Side-chain preferences of an antibody Fv against a bacteriophage protein

A loop lysine, approached by both antibody chains at once, was the most distinctive residue of the site on this target, a bacteriophage protein of bacterial origin. All structures and changes in binding described here were computed, and none was checked by experiment.

Target sequence: MRTTKATHAVERLKARSGNPQYAAVAMPGGLFYLVDRSGGTAEKRCEPLPLDEFVKFVDEFGPKKPRKVSKLDLAFEAQINKRKG

Starting Fv: VH: QVQLVQSGAEVKKPGASVKVSCKASGYTFTDYSMHWVRQAPGQGLEWMGRIITLIGVVKYAPRLQDRVTMTRDTSTSTVYMELSSLRSEDTAVYYCARETFQRGMDYWGQGTTVTVSS VL: DVVMTQSPLSLPVTLGQPASISCKSSQSVVFDPGFTLLHWFQQRPGQSPRRLIYKVSDRSSGVPDRFSGSGSGTDFTLKISRVEAEDVGVYYCMQGRNYPHTFGQGTRLEIK

The predicted pose of the binder on its target:
Amino acid sequence: MRTTKATHAVERLKARSGNPQYAAVAMPGGLFYLVDRSGGTAEKRCEPLPLDEFVKFVDEFGPKKPRKVSKLDLAFEAQINKRKG
Amino acid sequence: QVQLVQSGAEVKKPGASVKVSCKASGYTFTDYSMHWVRQAPGQGLEWMGRIITLIGVVKYAPRLQDRVTMTRDTSTSTVYMELSSLRSEDTAVYYCARETFQRGMDYWGQGTTVTVSS
Amino acid sequence: DVVMTQSPLSLPVTLGQPASISCKSSQSVVFDPGFTLLHWFQQRPGQSPRRLIYKVSDRSSGVPDRFSGSGSGTDFTLKISRVEAEDVGVYYCMQGRNYPHTFGQGTRLEIK
Repeated sequence: MRTTKATHAVERLKARSGNPQYAAVAMPGGLFYLVDRSGGTAEKRCEPLPLDEFVKFVDEFGPKKPRKVSKLDLAFEAQINKRKG
Repeated sequence: QVQLVQSGAEVKKPGASVKVSCKASGYTFTDYSMHWVRQAPGQGLEWMGRIITLIGVVKYAPRLQDRVTMTRDTSTSTVYMELSSLRSEDTAVYYCARETFQRGMDYWGQGTTVTVSS
Repeated sequence: DVVMTQSPLSLPVTLGQPASISCKSSQSVVFDPGFTLLHWFQQRPGQSPRRLIYKVSDRSSGVPDRFSGSGSGTDFTLKISRVEAEDVGVYYCMQGRNYPHTFGQGTRLEIK
């Protein structure tokens, strides 16, 4: 599956939300939908959309600004993830 | 409480346009798509289209796509449906209804009667 | 367009008796396993429609358990185990799998 625009939009969402469990799911007919796997099951967050509409949806979804993270913040989050994980 | 409150009844002549509003309250407006469904007197339900309120992207029923326009204003949590080049067969009650991801329309507005007569 | 065909179109029922409404689609309305986009709505006289059942069999909040939905693929059924006076109205099935979304013609339920 190759849809670099869809993958890039979801990577932007992961970065600004701090949630690495978002994913794009491709469907027949060039459609995509967004899932969030952070709750242990894949929760669908939009209807299937054509690529350009999907990218627009994902870019409007969630927080508007990228999170800035320091090296200390990353180490702390990694430690928390080990304890939960 | 979820509420969808629509604008009042309209009487129009053939060839005119009508714009119906639907104001949402009691929930996060951009989390749900908004659909429009109409019902001619004594008839069943006809789906007209939907707007994804987060991004303003529309999908219209093919029978209506050249005459219908759906828009939204996120600052007022309001959706609009405009139908142009009105005909007598457009006489109907027009409903807005919200939907979360493919589960069908769970809350409906009170309906707006549009009468097209010469 | 996916054609949704309901039967019967008129359904007189004695209070307390069961009722059954059929809805057939001209093509599959399955999105994924466990995710079939067939929904049922009730419209009481003079009121807006309300959602009764979504995804074939999931009951909406506040809908009594005497309402149940079943079916698969293209054949679906709404059942009322014991009809009450408040059940008078028109019942519609709708498919949300394909655009345009389409309704059945409606089944008018009346008390006899």

Residues are numbered sequentially along each chain. That lysine, target Lys44, formed a salt bridge with VL Asp32 and lay against VL Phe31, VL Phe35 and VH Phe101. Nearby, target Glu47 paired with VH Arg50, while aliphatic side chains of CDR-H2 covered the target helix bearing Phe57. Each candidate was compared with its parent, the best design up to that point.

The first candidate combined VL Gly34→Asp with VL Tyr99→Leu, and computed binding went up. Tyr99 in CDR-L3 had hydrogen-bonded to target Glu47, whereas leucine made no persistent contact, nor did either residue at CDR-L1 position 34. The contacts did not explain the gain. Both mutations were carried forward.

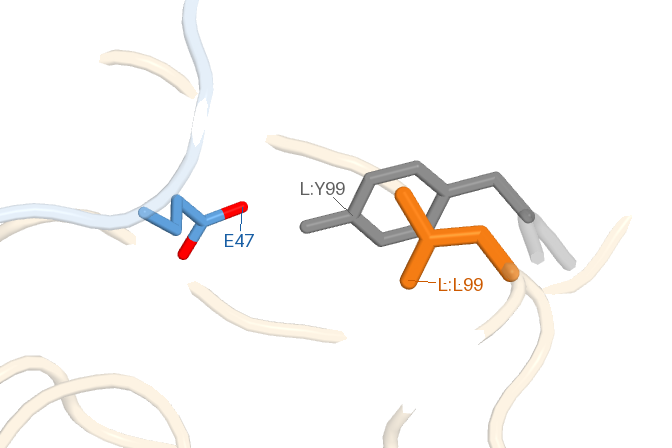
VL Tyr99→Leu beside target Glu47, with the old side chain in gray, the new in orange and the target in blue. The close-ups each come from a single predicted structure, whose polar contacts are dashed; the description keeps to bonds found in a majority of the models.

With VH Leu54→Tyr and VH Phe101→Leu, predicted affinity decreased sharply. In the parent, Leu54 of CDR-H2 rested on target Phe57, Glu60 and Phe61, and Phe101 of CDR-H3 on target Arg45, Cys46 and Phe57. The candidate could not be placed reliably, perhaps because enlarging one side chain and shrinking the other disturbed the packing around target Phe57.

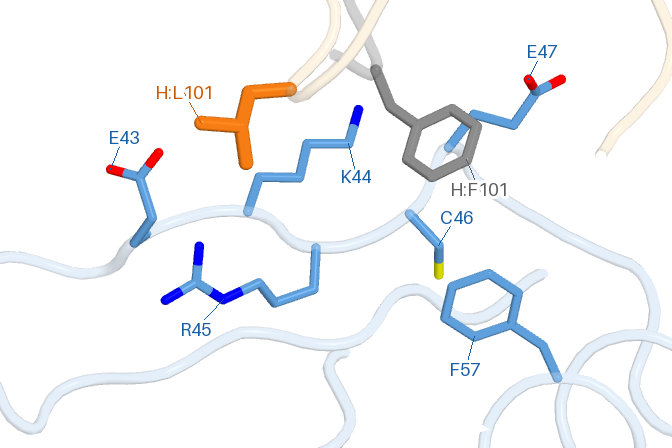
VH Phe101→Leu, laid onto the parent's pose, with target Glu43 through Glu47 and Phe57.

VH Ile52→Phe together with VL Phe31→Asp was strongly disfavored by the calculation. Ile52 in CDR-H2 had fitted against target Glu47, Leu49 and Phe57, and Phe31 in CDR-L1 against target Met27, Tyr33, Lys44 and Pro48. No dependable complex emerged. Crowding by the new ring, or placing a carboxylate on a largely nonpolar patch, could have been responsible.

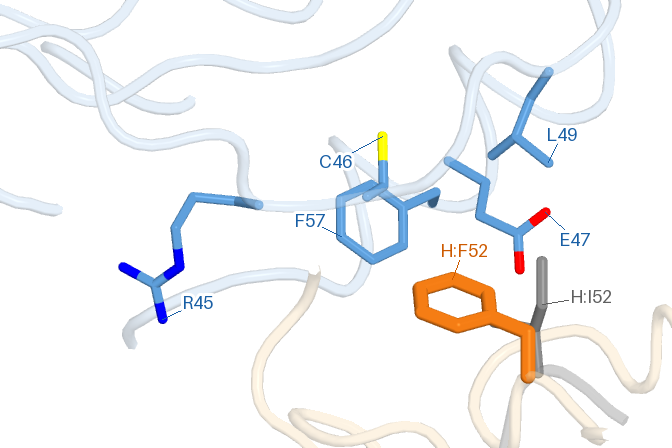
VH Ile52→Phe with target Glu47, Leu49 and Phe57.

VH Glu99→Tyr and VH Thr100→Ser, both in CDR-H3, were computed to be favorable. Neither position steadily touched the target before or after. However, VH Phe101 gained contact with target Pro48 and lost target Arg45, VH Gln102 gained a hydrogen bond to the target Lys44 backbone, and VH Ile52 lost target Glu47. This suggested an indirect effect through loop shape. The candidate became the parent.

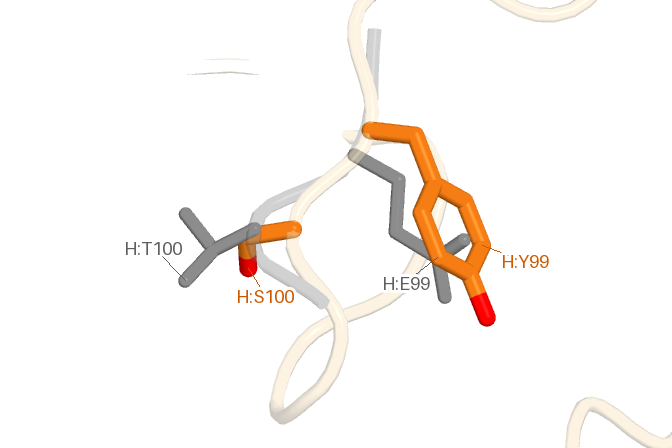
VH Glu99→Tyr and VH Thr100→Ser, with no target residue near enough to draw.

VH Ile55→Val with VH Gln102→Pro left computed binding essentially unchanged. Valine preserved isoleucine's backbone hydrogen bond to target Lys56 and its packing against target Lys56, Phe57 and Glu60. Proline gave up glutamine's hydrogen bonds to target Glu43 and the Lys44 backbone, merely grazing the lysine, while VH Ile52 regained target Glu47. Those bonds were apparently dispensable or compensated for. The parent was retained.

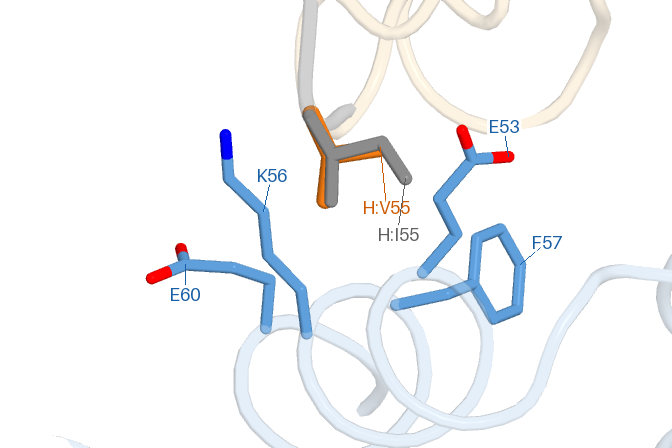
VH Ile55→Val with target Glu53, Lys56, Phe57 and Glu60.

When VH Ile52→Trp was paired with VL Phe31→Tyr, computed binding went down steeply. The isoleucine had contacted target Leu49 and Phe57, and the phenylalanine the target patch around Met27 and Pro48, but their replacements could not be located with confidence. Tryptophan's bulk was a plausible cause, although a penalty for burying the tyrosine hydroxyl could not be excluded.

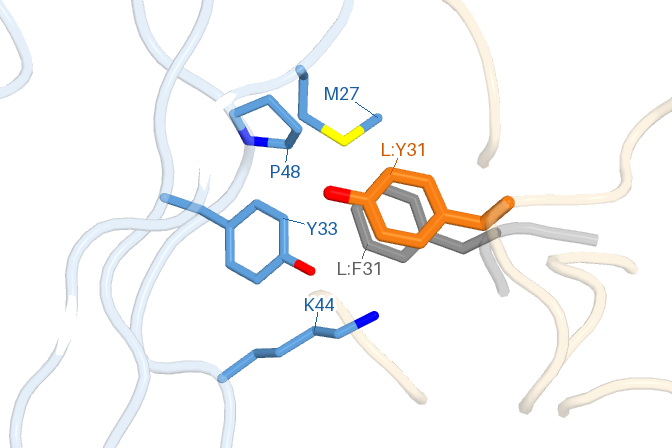
VL Phe31→Tyr with target Met27, Tyr33, Lys44 and Pro48.

The next candidate carried VH Gln102→Asn and VL Phe35→Leu, and predicted affinity increased. The shorter amide kept the hydrogen bond to the target Lys44 backbone and exchanged the one to target Glu43 for simple packing. Leucine in CDR-L1 lay against target Lys44 as phenylalanine had. VL Lys55 gained a salt bridge to target Glu43 and VH Ile52 regained target Glu47, so the smaller side chains may have allowed a closer fit. Both mutations were kept.

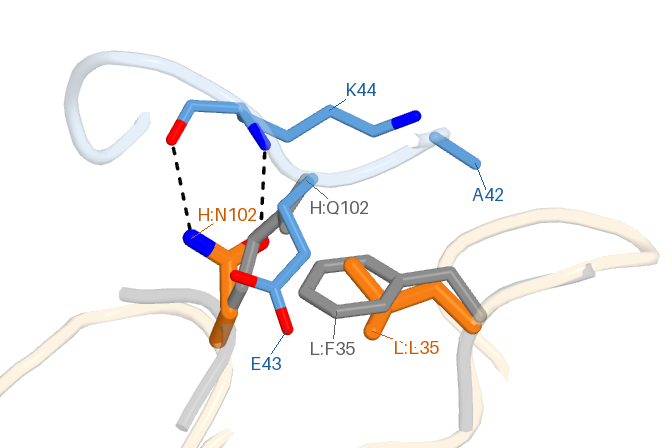
VH Gln102→Asn and VL Phe35→Leu with target Ala42, Glu43 and Lys44.

In CDR-H2, VH Arg50→Asn with VH Val57→His was computed to be unfavorable. Arginine's salt bridge to target Glu47 gave way to a marginal contact from the short, neutral asparagine. Histidine met target Glu53 as valine had, and VH Ile55 now reached it too. The lost charge pair seemed the likelier cause.

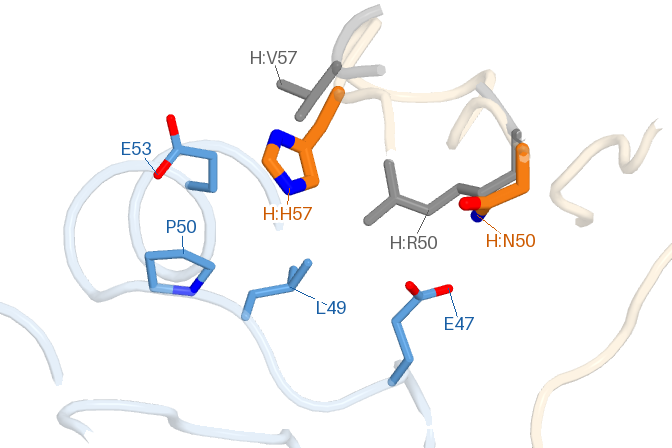
VH Arg50→Asn and VH Val57→His with target Glu47, Leu49, Pro50 and Glu53.

After VH Ile55→Asp and VH Arg103→Lys, predicted affinity decreased greatly. Ile55 had covered target Lys56, Phe57 and Glu60, while Arg103 in CDR-H3 had formed a salt bridge with target Glu43. The new binding geometry was uncertain. Because lysine conserved the charge, suspicion fell mainly on aspartate, which would bring an acid close to target Phe57 and Glu60.

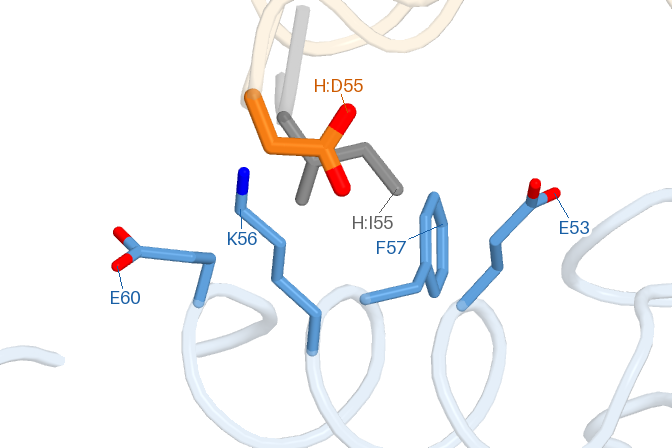
VH Ile55→Asp, laid onto the parent's pose, with target Glu53, Lys56, Phe57 and Glu60.

VL Phe31→Trp and VL Asp34→Phe were together heavily disfavored by the calculation. Tryptophan retained target Met27 and Pro48 but lost Tyr33 and Lys44, and position 34 lost its faint contact with target Ala42. VH Phe101 also parted from target Cys46, and VH Asn102 from target Glu43 and the Lys44 backbone. A bulkier CDR-L1 may therefore have unseated CDR-H3.

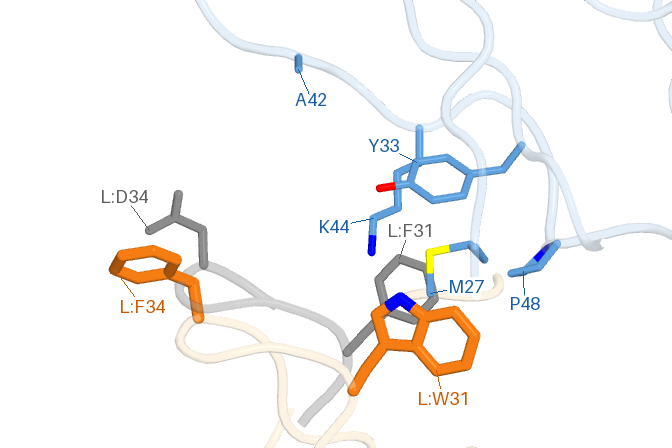
VL Phe31→Trp and VL Asp34→Phe with target Met27, Tyr33, Ala42, Lys44 and Pro48.

For VH Ile52→Met with VL Asp32→Glu, computed binding went down. Methionine kept target Leu49 and Phe57 but lost Glu47. Glutamate maintained the salt bridge to target Lys44 and added a hydrogen bond to target Tyr33. Target Glu43 gained a hydrogen bond from VH Asn102 but lost its salt bridge with VL Lys55. The new bonds apparently did not offset the losses.

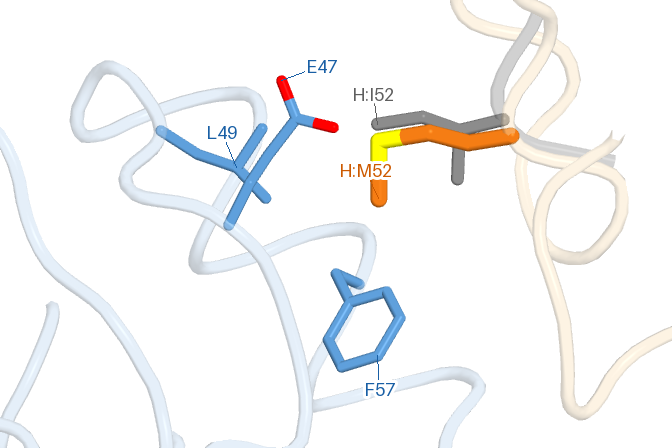
VH Ile52→Met with target Glu47, Leu49 and Phe57.

Combining VH Ile55→Thr with VL Leu35→Phe decreased predicted affinity. Threonine covered the same helix residues but lacked the backbone hydrogen bond to target Lys56, and phenylalanine still met target Lys44. Although VH Val57 gained target Lys56, VH Ile52 lost target Glu47, and target Glu43 lost both its contact with VH Asn102 and its salt bridge with VH Arg103. Either mutation might have shifted the fit.

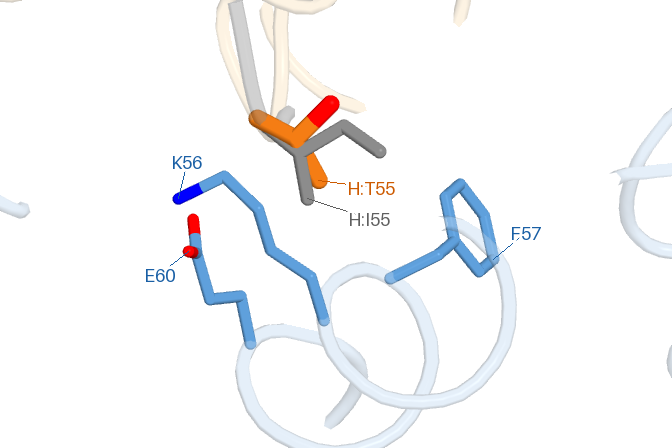
VH Ile55→Thr with target Lys56, Phe57 and Glu60, the parent laid onto the candidate's pose.

VH Leu54→Asp alongside VH Asn102→Pro was computed to be highly unfavorable. Leucine had lain against target Phe57, Glu60 and Phe61, and asparagine had bonded to the target Lys44 backbone; no trustworthy arrangement was obtained for the candidate. Since proline at 102 had been tolerated in an earlier background, an acid facing two aromatic rings and a glutamate was the more probable liability.

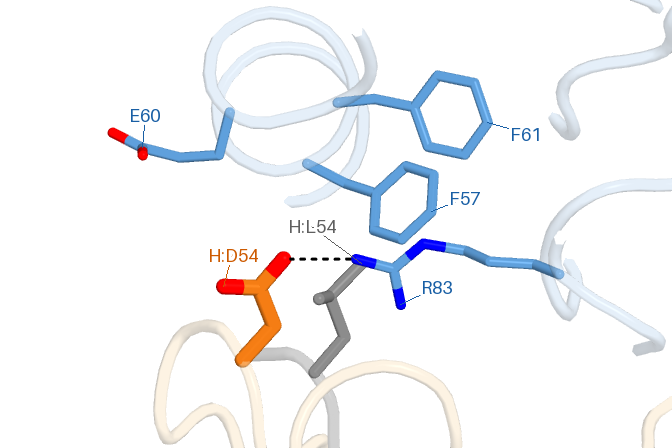
VH Leu54→Asp with target Phe57, Glu60, Phe61 and Arg83.

VL Asp32→Glu with VL Leu99→Arg was disfavored by the calculation. Glutamate again engaged target Tyr33 as well as Lys44, and arginine formed a salt bridge with target Glu47, which leucine had only brushed. Yet VH Ile52, Phe101 and Asn102 lost packing against target Glu47, Cys46 and Glu43, respectively. The longer side chains may have gained polar contacts at the expense of VH packing.

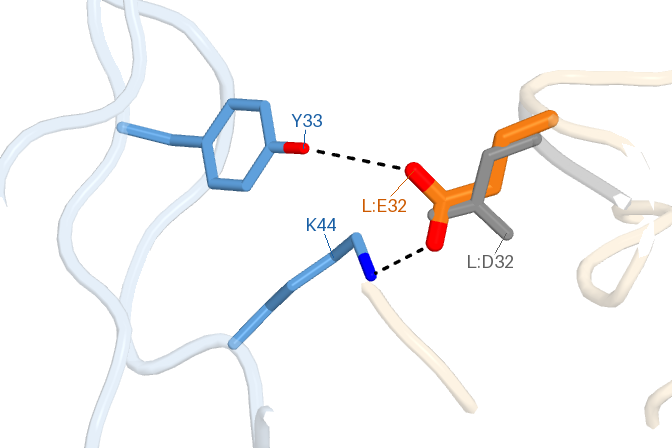
VL Asp32→Glu with target Tyr33 and Lys44.

With VL Phe31→Leu and VL Asp32→Ser, computed binding went down by a wide margin. Leucine reached only target Met27, leaving Tyr33, Lys44 and Pro48, and serine did not replace the salt bridge to target Lys44. VH Asn102 lost target Glu43 and the Lys44 backbone, and VL Lys55 lost its salt bridge, suggesting that the hold on this whole target loop had loosened.

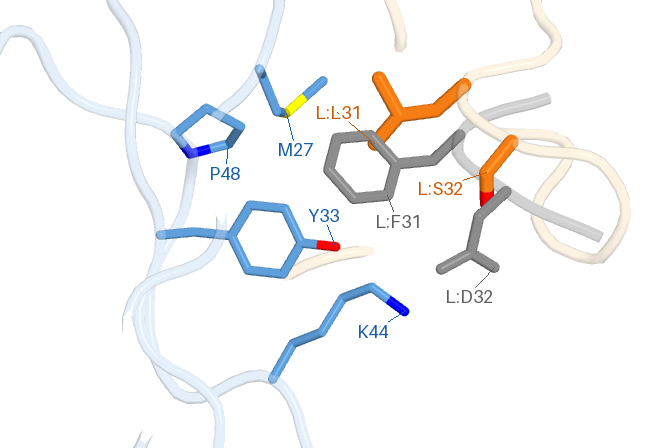
VL Phe31→Leu and VL Asp32→Ser with target Met27, Tyr33, Lys44 and Pro48.

The best design overall carried VH Glu99→Tyr, Thr100→Ser and Gln102→Asn, with VL Gly34→Asp, Phe35→Leu and Tyr99→Leu. Its interface was modelled with confidence, and its predicted affinity was far above that of the starting Fv.

Final Fv: VH: QVQLVQSGAEVKKPGASVKVSCKASGYTFTDYSMHWVRQAPGQGLEWMGRIITLIGVVKYAPRLQDRVTMTRDTSTSTVYMELSSLRSEDTAVYYCARYSFNRGMDYWGQGTTVTVSS VL: DVVMTQSPLSLPVTLGQPASISCKSSQSVVFDPDLTLLHWFQQRPGQSPRRLIYKVSDRSSGVPDRFSGSGSGTDFTLKISRVEAEDVGVYYCMQGRNLPHTFGQGTRLEIK

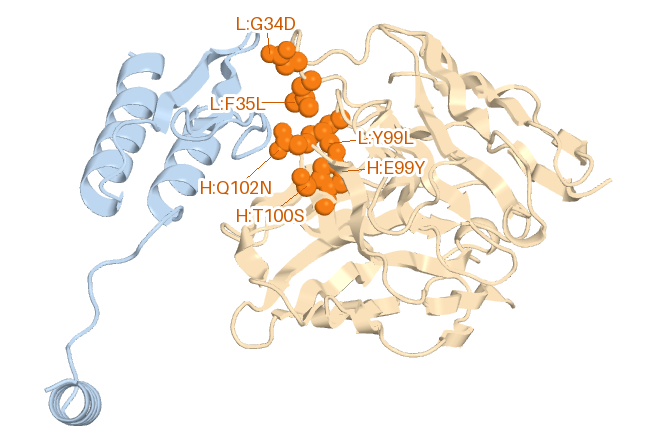
The final complex, with the target in pale blue, the Fv in pale orange and side chains that differ from the start as orange spheres.

Against the target surface around Phe57, the predictions favored medium-sized aliphatic side chains: isoleucine at VH 52, leucine at VH 54, and isoleucine or possibly valine at VH 55. Along the neighboring target loop they favored phenylalanine at VL 31 and VH 101, together with complementary charges: VL Asp32 for target Lys44, VH Arg50 for target Glu47, and VH Arg103 and VL Lys55 for target Glu43. The compact pair of VH Asn102 and VL Leu35 also suited this loop.

The calculations disfavored candidates with aromatics or methionine at VH 52, acidic or hydroxyl-bearing residues at VH 54 or 55, any tested replacement of VL Phe31 or Asp32, or loss of VH Arg50. Because mutations always came in pairs, these individual preferences remained inferences. Overall, the predictions favored preserving close packing and the existing charge pairs over adding polar contacts with longer side chains.